The target is the DNA-binding transcriptional activator DecR.

Target sequence: MTTDLDKTDRAILAALQNDGRMSNARLAETVGLSETPCARRLKRLESEGYIDQYRAMLSRSALGFGVVAFVYVRFAVHDRTVATRFEREVQAIPRILSCHNVSGSADYILQVVARDLDDYGTFMRDEMRSLPGVTSVESALSLREVKANGGLPLS

Starting binder: GLTGEEKAANQAEWDRELAPFRKAEEPAHGPLGNFISALLKLMDEEDKGSSPEKIERASQAVDIALKPATKAYAPVQKANKKLEKAKKKM

All structures and binding outcomes here are computed predictions, not measurements.

## Mutant 1

Q: We want a binder at least as good as the starting design, our first parent. Do leucine 18 to glutamine, phenylalanine 21 to tyrosine and glutamate 46 to serine clear that bar?

A: No, predicted binding falls short. Ser46 still touches target Arg129 but loses glutamate's salt bridges to it and Arg125, while Tyr21 loses target Leu143. New polar contacts, including a hydrogen bond from Gln18 to target Arg144, apparently do not compensate.

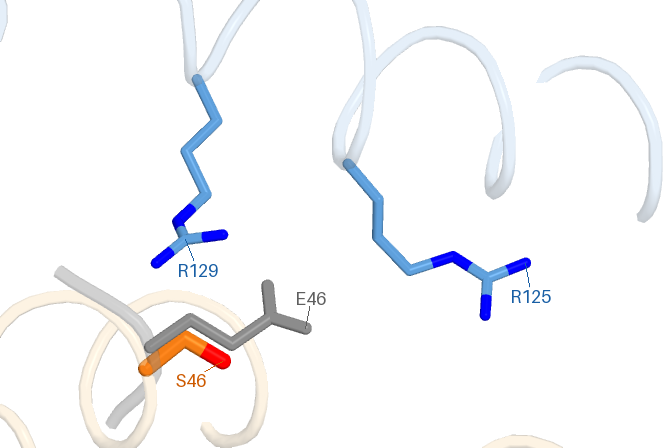
Glutamate 46 to serine, with the old side chain gray, the new one orange and target Arg125 and Arg129 blue. Each close-up shows one of several predicted models, with close polar atoms joined by dashes; the text goes by what most predictions agree on, which may be fewer bonds.

## Mutant 2

Q: Say we change the parent's tryptophan 14 to glutamate, leucine 42 to glutamate and leucine 66 to lysine. Gain, loss or no real change?

A: A predicted loss. Glu42 forms a salt bridge with target Arg125 as binder Glu46 loses its own. Lys66 pairs with target Asp118 but leaves Leu117, perhaps a poor trade of hydrophobic contact for charge. Position 14 makes no lasting contact either way.

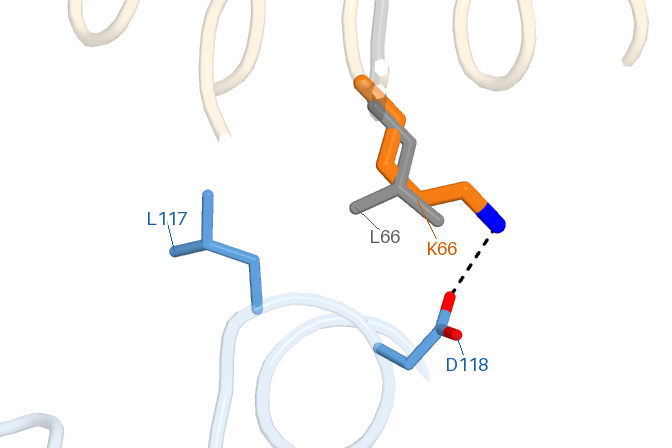
Leucine 66 to lysine beside target Leu117 and Asp118.

## Mutant 3

Q: Would leucine 39 to phenylalanine and tyrosine 73 to leucine leave binding unaffected?

A: No, modelled binding drops. Leu39 nestles against target Tyr120, Gly121, Met124 and Arg125; phenylalanine loses Tyr120, suggesting a poorer fit. Leu73 keeps target Leu117 but lacks tyrosine's hydrogen bond to the Ser142 backbone. Either mutation could be responsible.

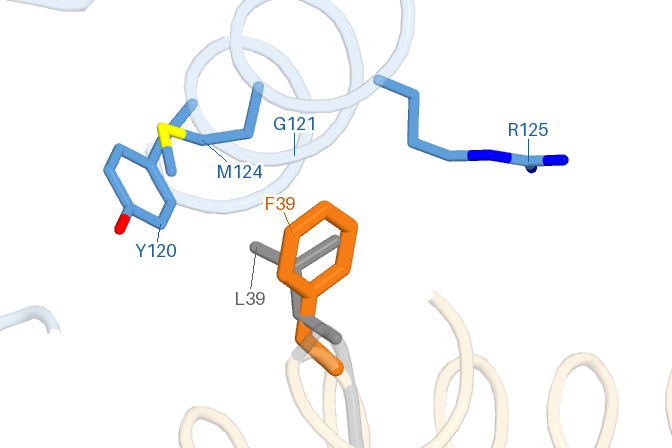
Leucine 39 to phenylalanine among target Tyr120, Gly121, Met124 and Arg125.

## Mutant 4

Q: Does the binder do better with leucine 40 to isoleucine and alanine 69 to leucine?

A: No, it is predicted to do far worse, with no reliable placement on the target. In the parent, Leu40 rests on target Val137 and Ala69 grazes target Leu117. Altered branching or added bulk may spoil the fit, but there are no new contacts to check.

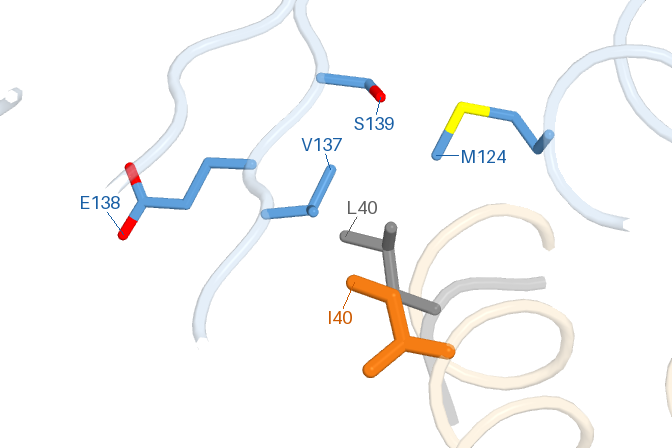
Leucine 40 to isoleucine near target Met124, Val137, Glu138 and Ser139.

## Mutant 5

Q: Should isoleucine 36 to threonine, leucine 40 to serine and lysine 87 to phenylalanine keep, gain or lose binding?

A: They are expected to keep it, and the parent stays. Thr36 retains target Ser139 and Leu141 but loses Tyr120, and Phe87 drops a hydrogen bond to the target's Val146 backbone. Ser40 replaces packing against target Val137 with a hydrogen bond to its backbone, so this strand seems to accept small polar partners.

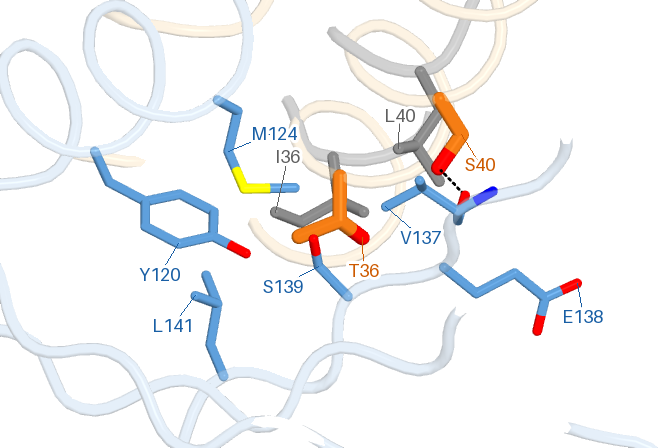
Isoleucine 36 to threonine and leucine 40 to serine facing target Tyr120, Val137, Ser139 and Leu141.

## Mutant 6

Q: Is a mutant with leucine 42 to isoleucine and leucine 66 to phenylalanine at least as good as the parent?

A: No, it is predicted to be weaker. Ile42 still meets target Arg125, and Phe66 still meets target Leu117 and Asp118, so local contacts explain little. Farther away, binder Phe21 and Lys87 lose target Leu143 and Val146 respectively, which may reflect a shift in the binder's seating.

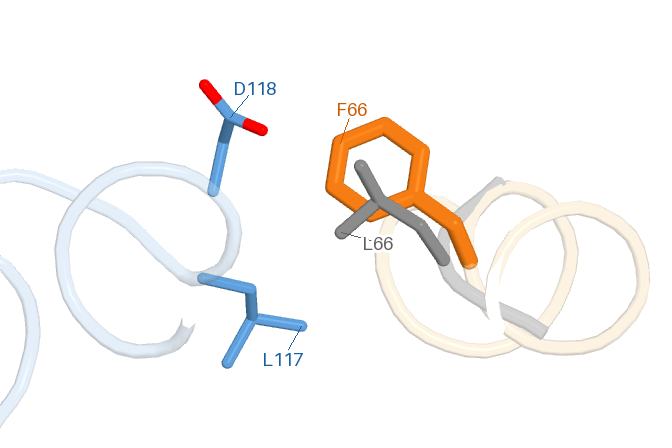
Leucine 66 to phenylalanine beside target Leu117 and Asp118.

## Mutant 7

Q: Suppose we introduce leucine 66 to lysine and asparagine 80 to glutamine. Does binding rise, fall or hold?

A: Computed binding falls. Lys66 again exchanges target Leu117 for a salt bridge with Asp118. The longer Gln80 moves its hydrogen bond from the backbone of target Leu143 to that of Glu145 and loses Arg144. Both lysine mutants hint that covering Leu117 matters, though neither isolates the effect.

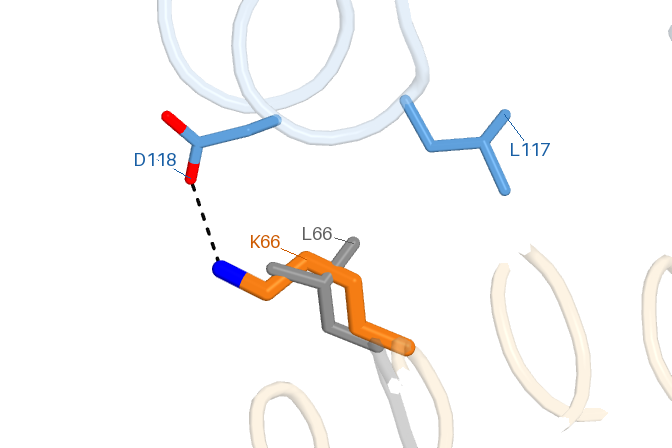
Leucine 66 to lysine with target Leu117 and Asp118.

## Mutant 8

Q: Is binding indifferent to phenylalanine 35 to glutamine and aspartate 47 to asparagine?

A: No, it is predicted to weaken. Phe35 lies against target Leu117, which polar Gln35 hardly reaches. Neutral Asn47 stays beside target Arg129 without the salt bridge. Uncovering the hydrophobic leucine is a plausible cost, but the two effects cannot be separated.

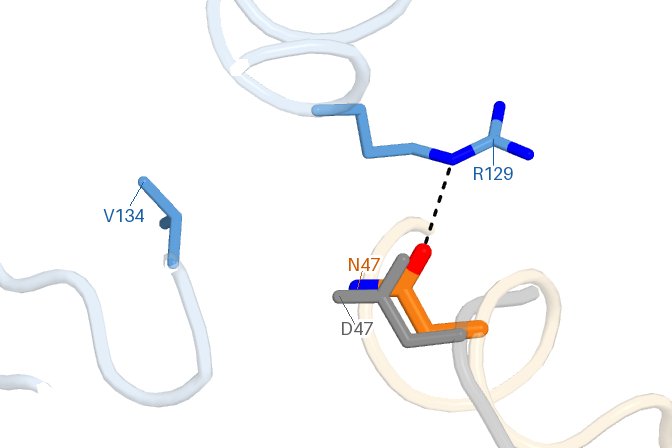
Aspartate 47 to asparagine near target Arg129 and Val134.

## Mutant 9

Q: Do leucine 18 to proline and tyrosine 73 to glycine improve binding?

A: No, the prediction is far worse and yields no trustworthy complex. Glycine removes the side chain that met target Leu117 and Ser142. Binder Leu18 only brushes target Arg144, but both positions lie in helices, which proline and glycine may destabilize.

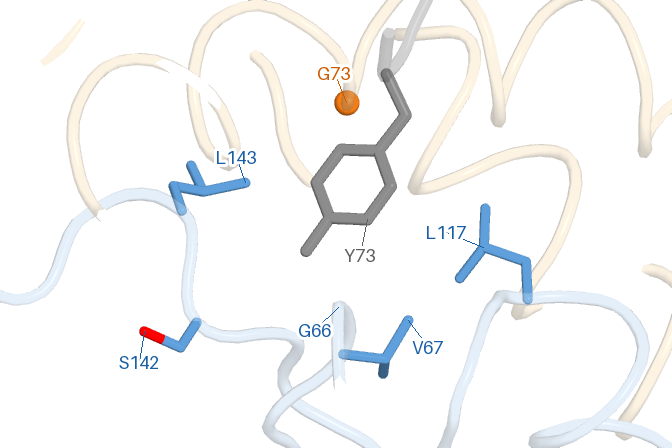
Tyrosine 73 to glycine near target Gly66, Val67, Leu117, Ser142 and Leu143.

## Mutant 10

Q: With proline 20 to glycine and tyrosine 73 to phenylalanine, should we expect binding to be kept, gained or lost?

A: A gain is expected, and this mutant becomes the parent. Phe73 keeps a ring against target Leu117 while giving up the hydrogen bond to Ser142, so the hydroxyl looks dispensable. Position 20 has no persistent target contact, yet removing proline may ease the first helix. Either mutation could supply the gain.

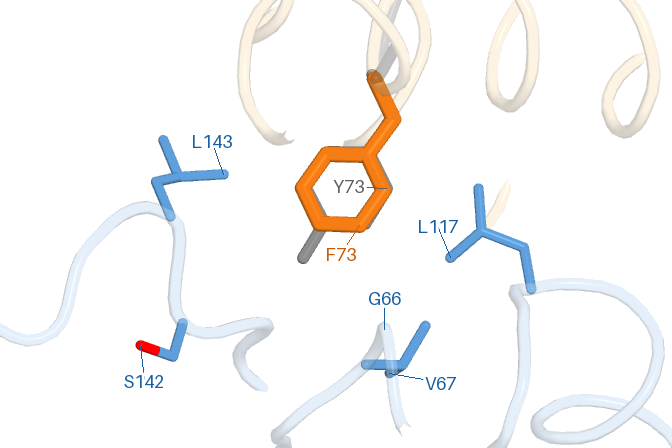
Tyrosine 73 to phenylalanine near target Gly66, Val67, Leu117, Ser142 and Leu143.

## Mutant 11

Q: Can glutamate 46 to leucine, proline 68 to alanine and threonine 70 to asparagine match the parent?

A: Yes, the mutant surpasses it in predicted binding and replaces it. Leu46 gives up salt bridges to target Arg125 and Arg129 but stays against Arg129, whose hydrocarbon stem may suit leucine. Ala68, off the interface, could steady the second helix. Position 70 only skims target Leu117 before and after.

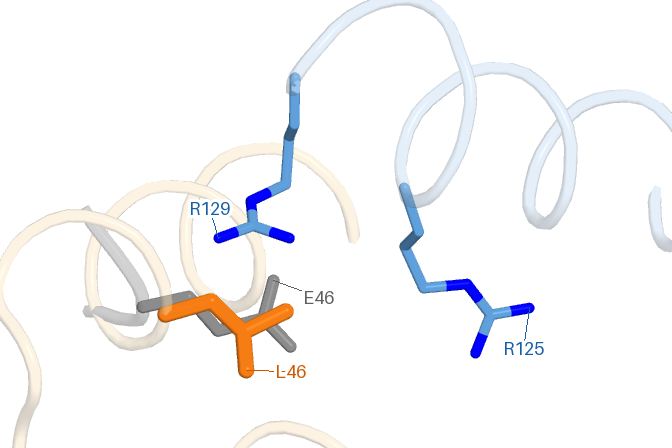
Glutamate 46 to leucine beside target Arg125 and Arg129.

## Mutant 12

Q: Say we build in isoleucine 36 to tryptophan and valine 76 to leucine. Gain, loss or little change?

A: A modelled loss. Trp36 reaches target Met124, Val137 and Glu138 but leaves Leu141, while Leu76 closes on target Leu143. Binder Leu39 and Leu40 lose target Tyr120 and Val137 respectively, suggesting that the bulky indole displaces its neighbours.

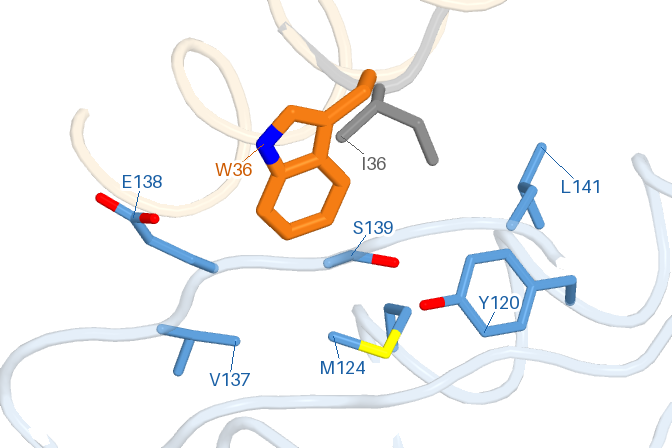
Isoleucine 36 to tryptophan among target Tyr120, Met124, Val137, Glu138, Ser139 and Leu141.

## Mutant 13

Q: Is it true that glutamate 25 to aspartate, leucine 39 to glutamine and methionine 43 to phenylalanine make no difference?

A: No, predicted binding declines. Gln39 trades leucine's broad packing on the target helix for a hydrogen bond to the Gly121 backbone, and the shorter Asp25 nearly loses target Leu143. Phe43 adds target Arg125, which may be too little to offset the lost packing.

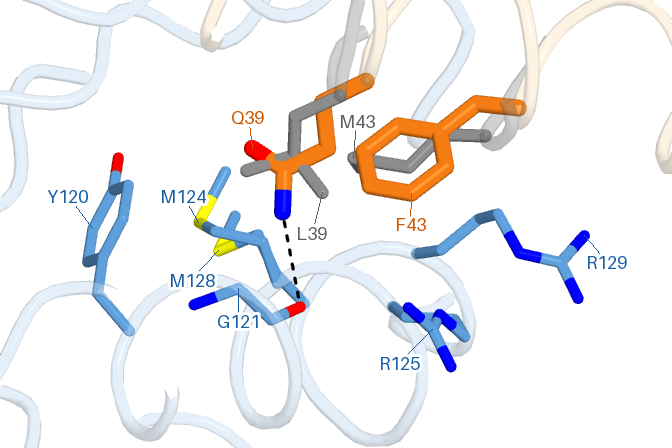
Leucine 39 to glutamine and methionine 43 to phenylalanine along target Tyr120, Gly121, Met124, Arg125 and Arg129.

## Mutant 14

Q: Is binding better with histidine 29 to aspartate, phenylalanine 35 to valine and glutamate 84 to arginine?

A: No, it is computed to be far worse, and the binder's position becomes uncertain. The parent's His29 and Phe35 cover target Leu143 and Leu117, and its Glu84 hydrogen-bonds to target Ser61. A charge beside one leucine and less cover on the other could both hurt, but the cause is unresolved.

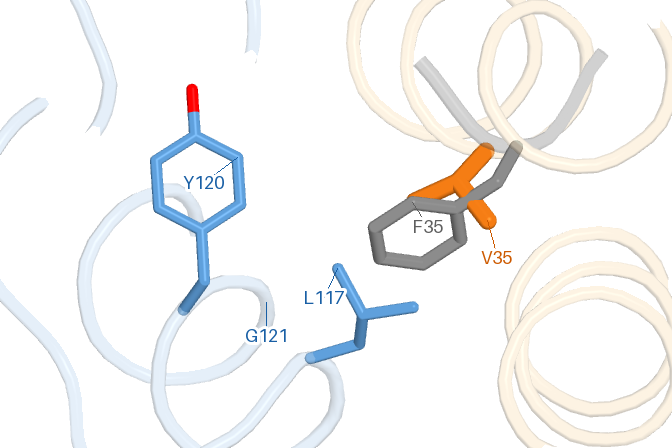
Phenylalanine 35 to valine near target Leu117, Tyr120 and Gly121.

## Mutant 15

Q: Are leucine 39 to proline, aspartate 47 to tyrosine and leucine 66 to valine likely to preserve, raise or lower binding?

A: They are predicted to lower it sharply. Pro39 loses the target helix, Tyr47 loses target Arg129, and Val66 leaves target Leu117 and scarcely reaches Asp118. Binder Leu40 and Met43 also lose contacts, as would follow if proline distorts their helix.

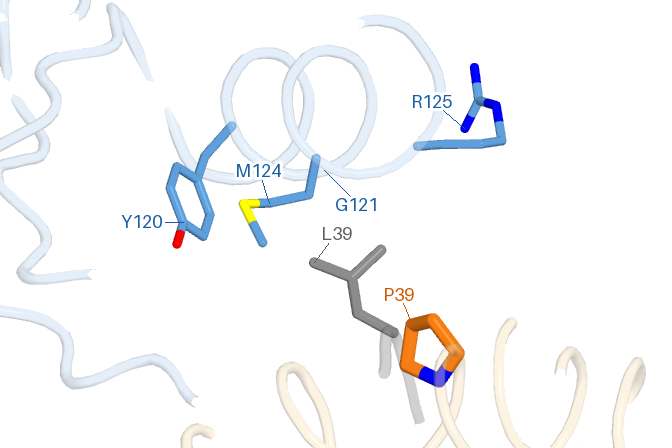
Leucine 39 to proline opposite target Tyr120, Gly121, Met124 and Arg125.

## Mutant 16

Q: Do phenylalanine 21 to alanine and aspartate 47 to serine meet the parent's standard?

A: Yes, predicted binding exceeds it, and both mutations carry forward. Ala21 gives up most contact with target Leu143 and Arg144, and Ser47 loses the salt bridge to target Arg129. However, binder Glu25 now forms a salt bridge with Arg144, and binder Leu32 reaches Leu143. Removing the ring may let these neighbours settle closer, although neither mutation is tested alone.

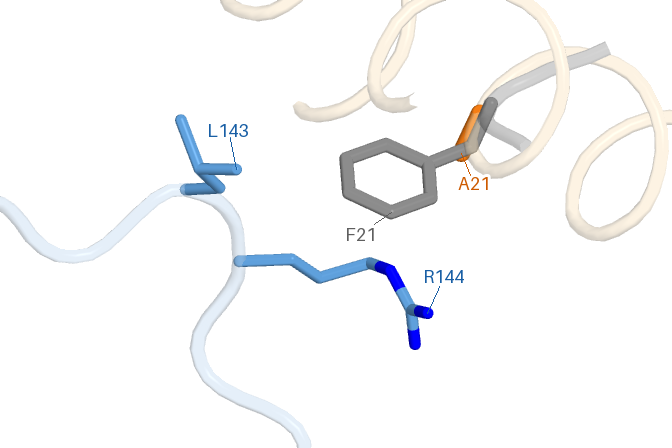
Phenylalanine 21 to alanine beside target Leu143 and Arg144.

## Mutant 17

Q: Suppose we change alanine 21 to tyrosine, leucine 42 to glutamate and leucine 46 to glutamate. Stronger, weaker or the same?

A: Weaker, by prediction. Tyr21 contacts target Arg144, but binder Glu25 and Leu32 lose their recent gains. Glu42 largely withdraws from target Arg125, while Glu46 forms a salt bridge with target Arg129. Charge pairing appears insufficient to repay what is lost.

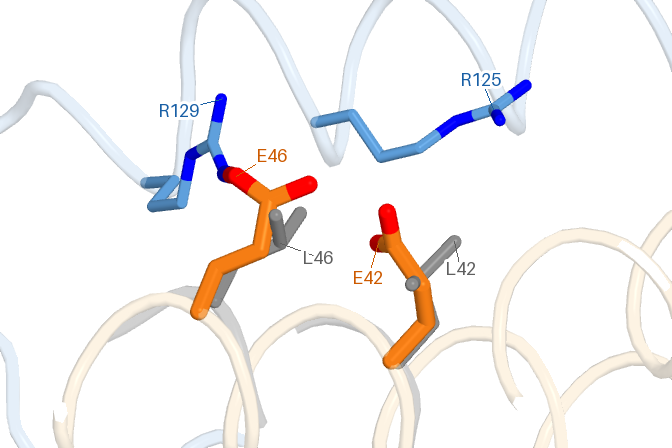
Leucine 46 to glutamate and leucine 42 to glutamate beside target Arg125 and Arg129.

## Mutant 18

Q: Would binding stay unchanged after leucine 32 to proline and phenylalanine 35 to glutamine?

A: No, modelled binding falls steeply, and no dependable bound arrangement emerges. The parent's Leu32 spans target Leu117, Leu141 and Leu143, and its Phe35 also covers Leu117. The mutations probably strip this hydrophobic patch of its partners, and proline may also bend the helix.

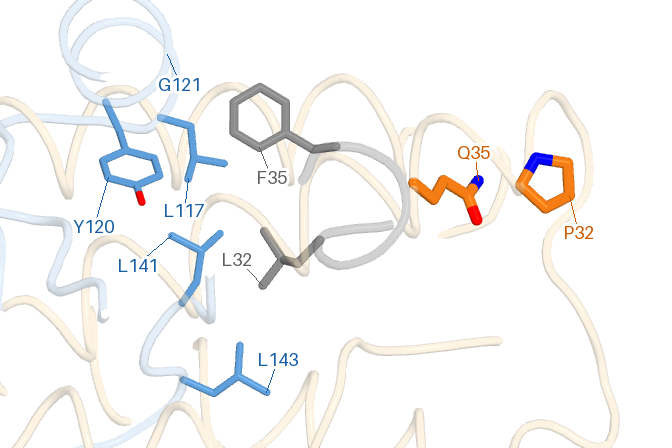
Leucine 32 to proline and phenylalanine 35 to glutamine, overlaid on the parent's pose, near target Leu117, Tyr120, Gly121, Leu141 and Leu143.

## What DecR wants from a binder

The best design is mutant 16, predicted to bind far better than the start. It accumulates proline 20 to glycine, phenylalanine 21 to alanine, glutamate 46 to leucine, aspartate 47 to serine, proline 68 to alanine, threonine 70 to asparagine and tyrosine 73 to phenylalanine.

Final binder: GLTGEEKAANQAEWDRELAGARKAEEPAHGPLGNFISALLKLMDELSKGSSPEKIERASQAVDIALKAANKAFAPVQKANKKLEKAKKKM

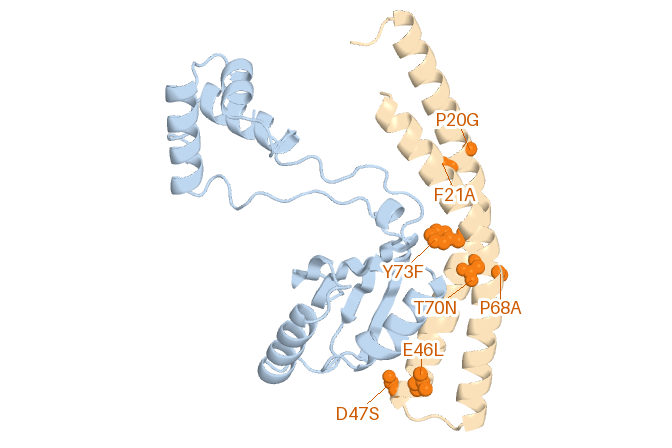
The final complex, with the target pale blue, the binder pale orange and side chains that differ from the start as orange spheres.

The predictions favor a hydrophobic centre. Binder Leu32, Phe35, Leu66 and Phe73 surround target Leu117, and binder Leu39 fits the target helix from Tyr120 to Arg125. Binder Ile36 and Leu40 cover the neighbouring strand, where threonine and serine also appear tolerated. Against target Arg125 and Arg129, the favored binder side chains are nonpolar Leu42, Met43 and Leu46, despite the opportunity for salt bridges.

At the edge, the favored design has a small residue at 21, with Glu25 pairing with target Arg144 and His29 and Val76 covering target Leu143. Binder Gln77 and Asn80 hydrogen-bond to the target backbone at Gly66 and Leu143, and binder Glu84 to target Ser61.

The predictions disfavor prolines within the helices, polar replacements at binder positions 35, 39 and 66, and bulky rings at 36, 39 and 66. Because every mutant combines mutations, each of these preferences remains an inference.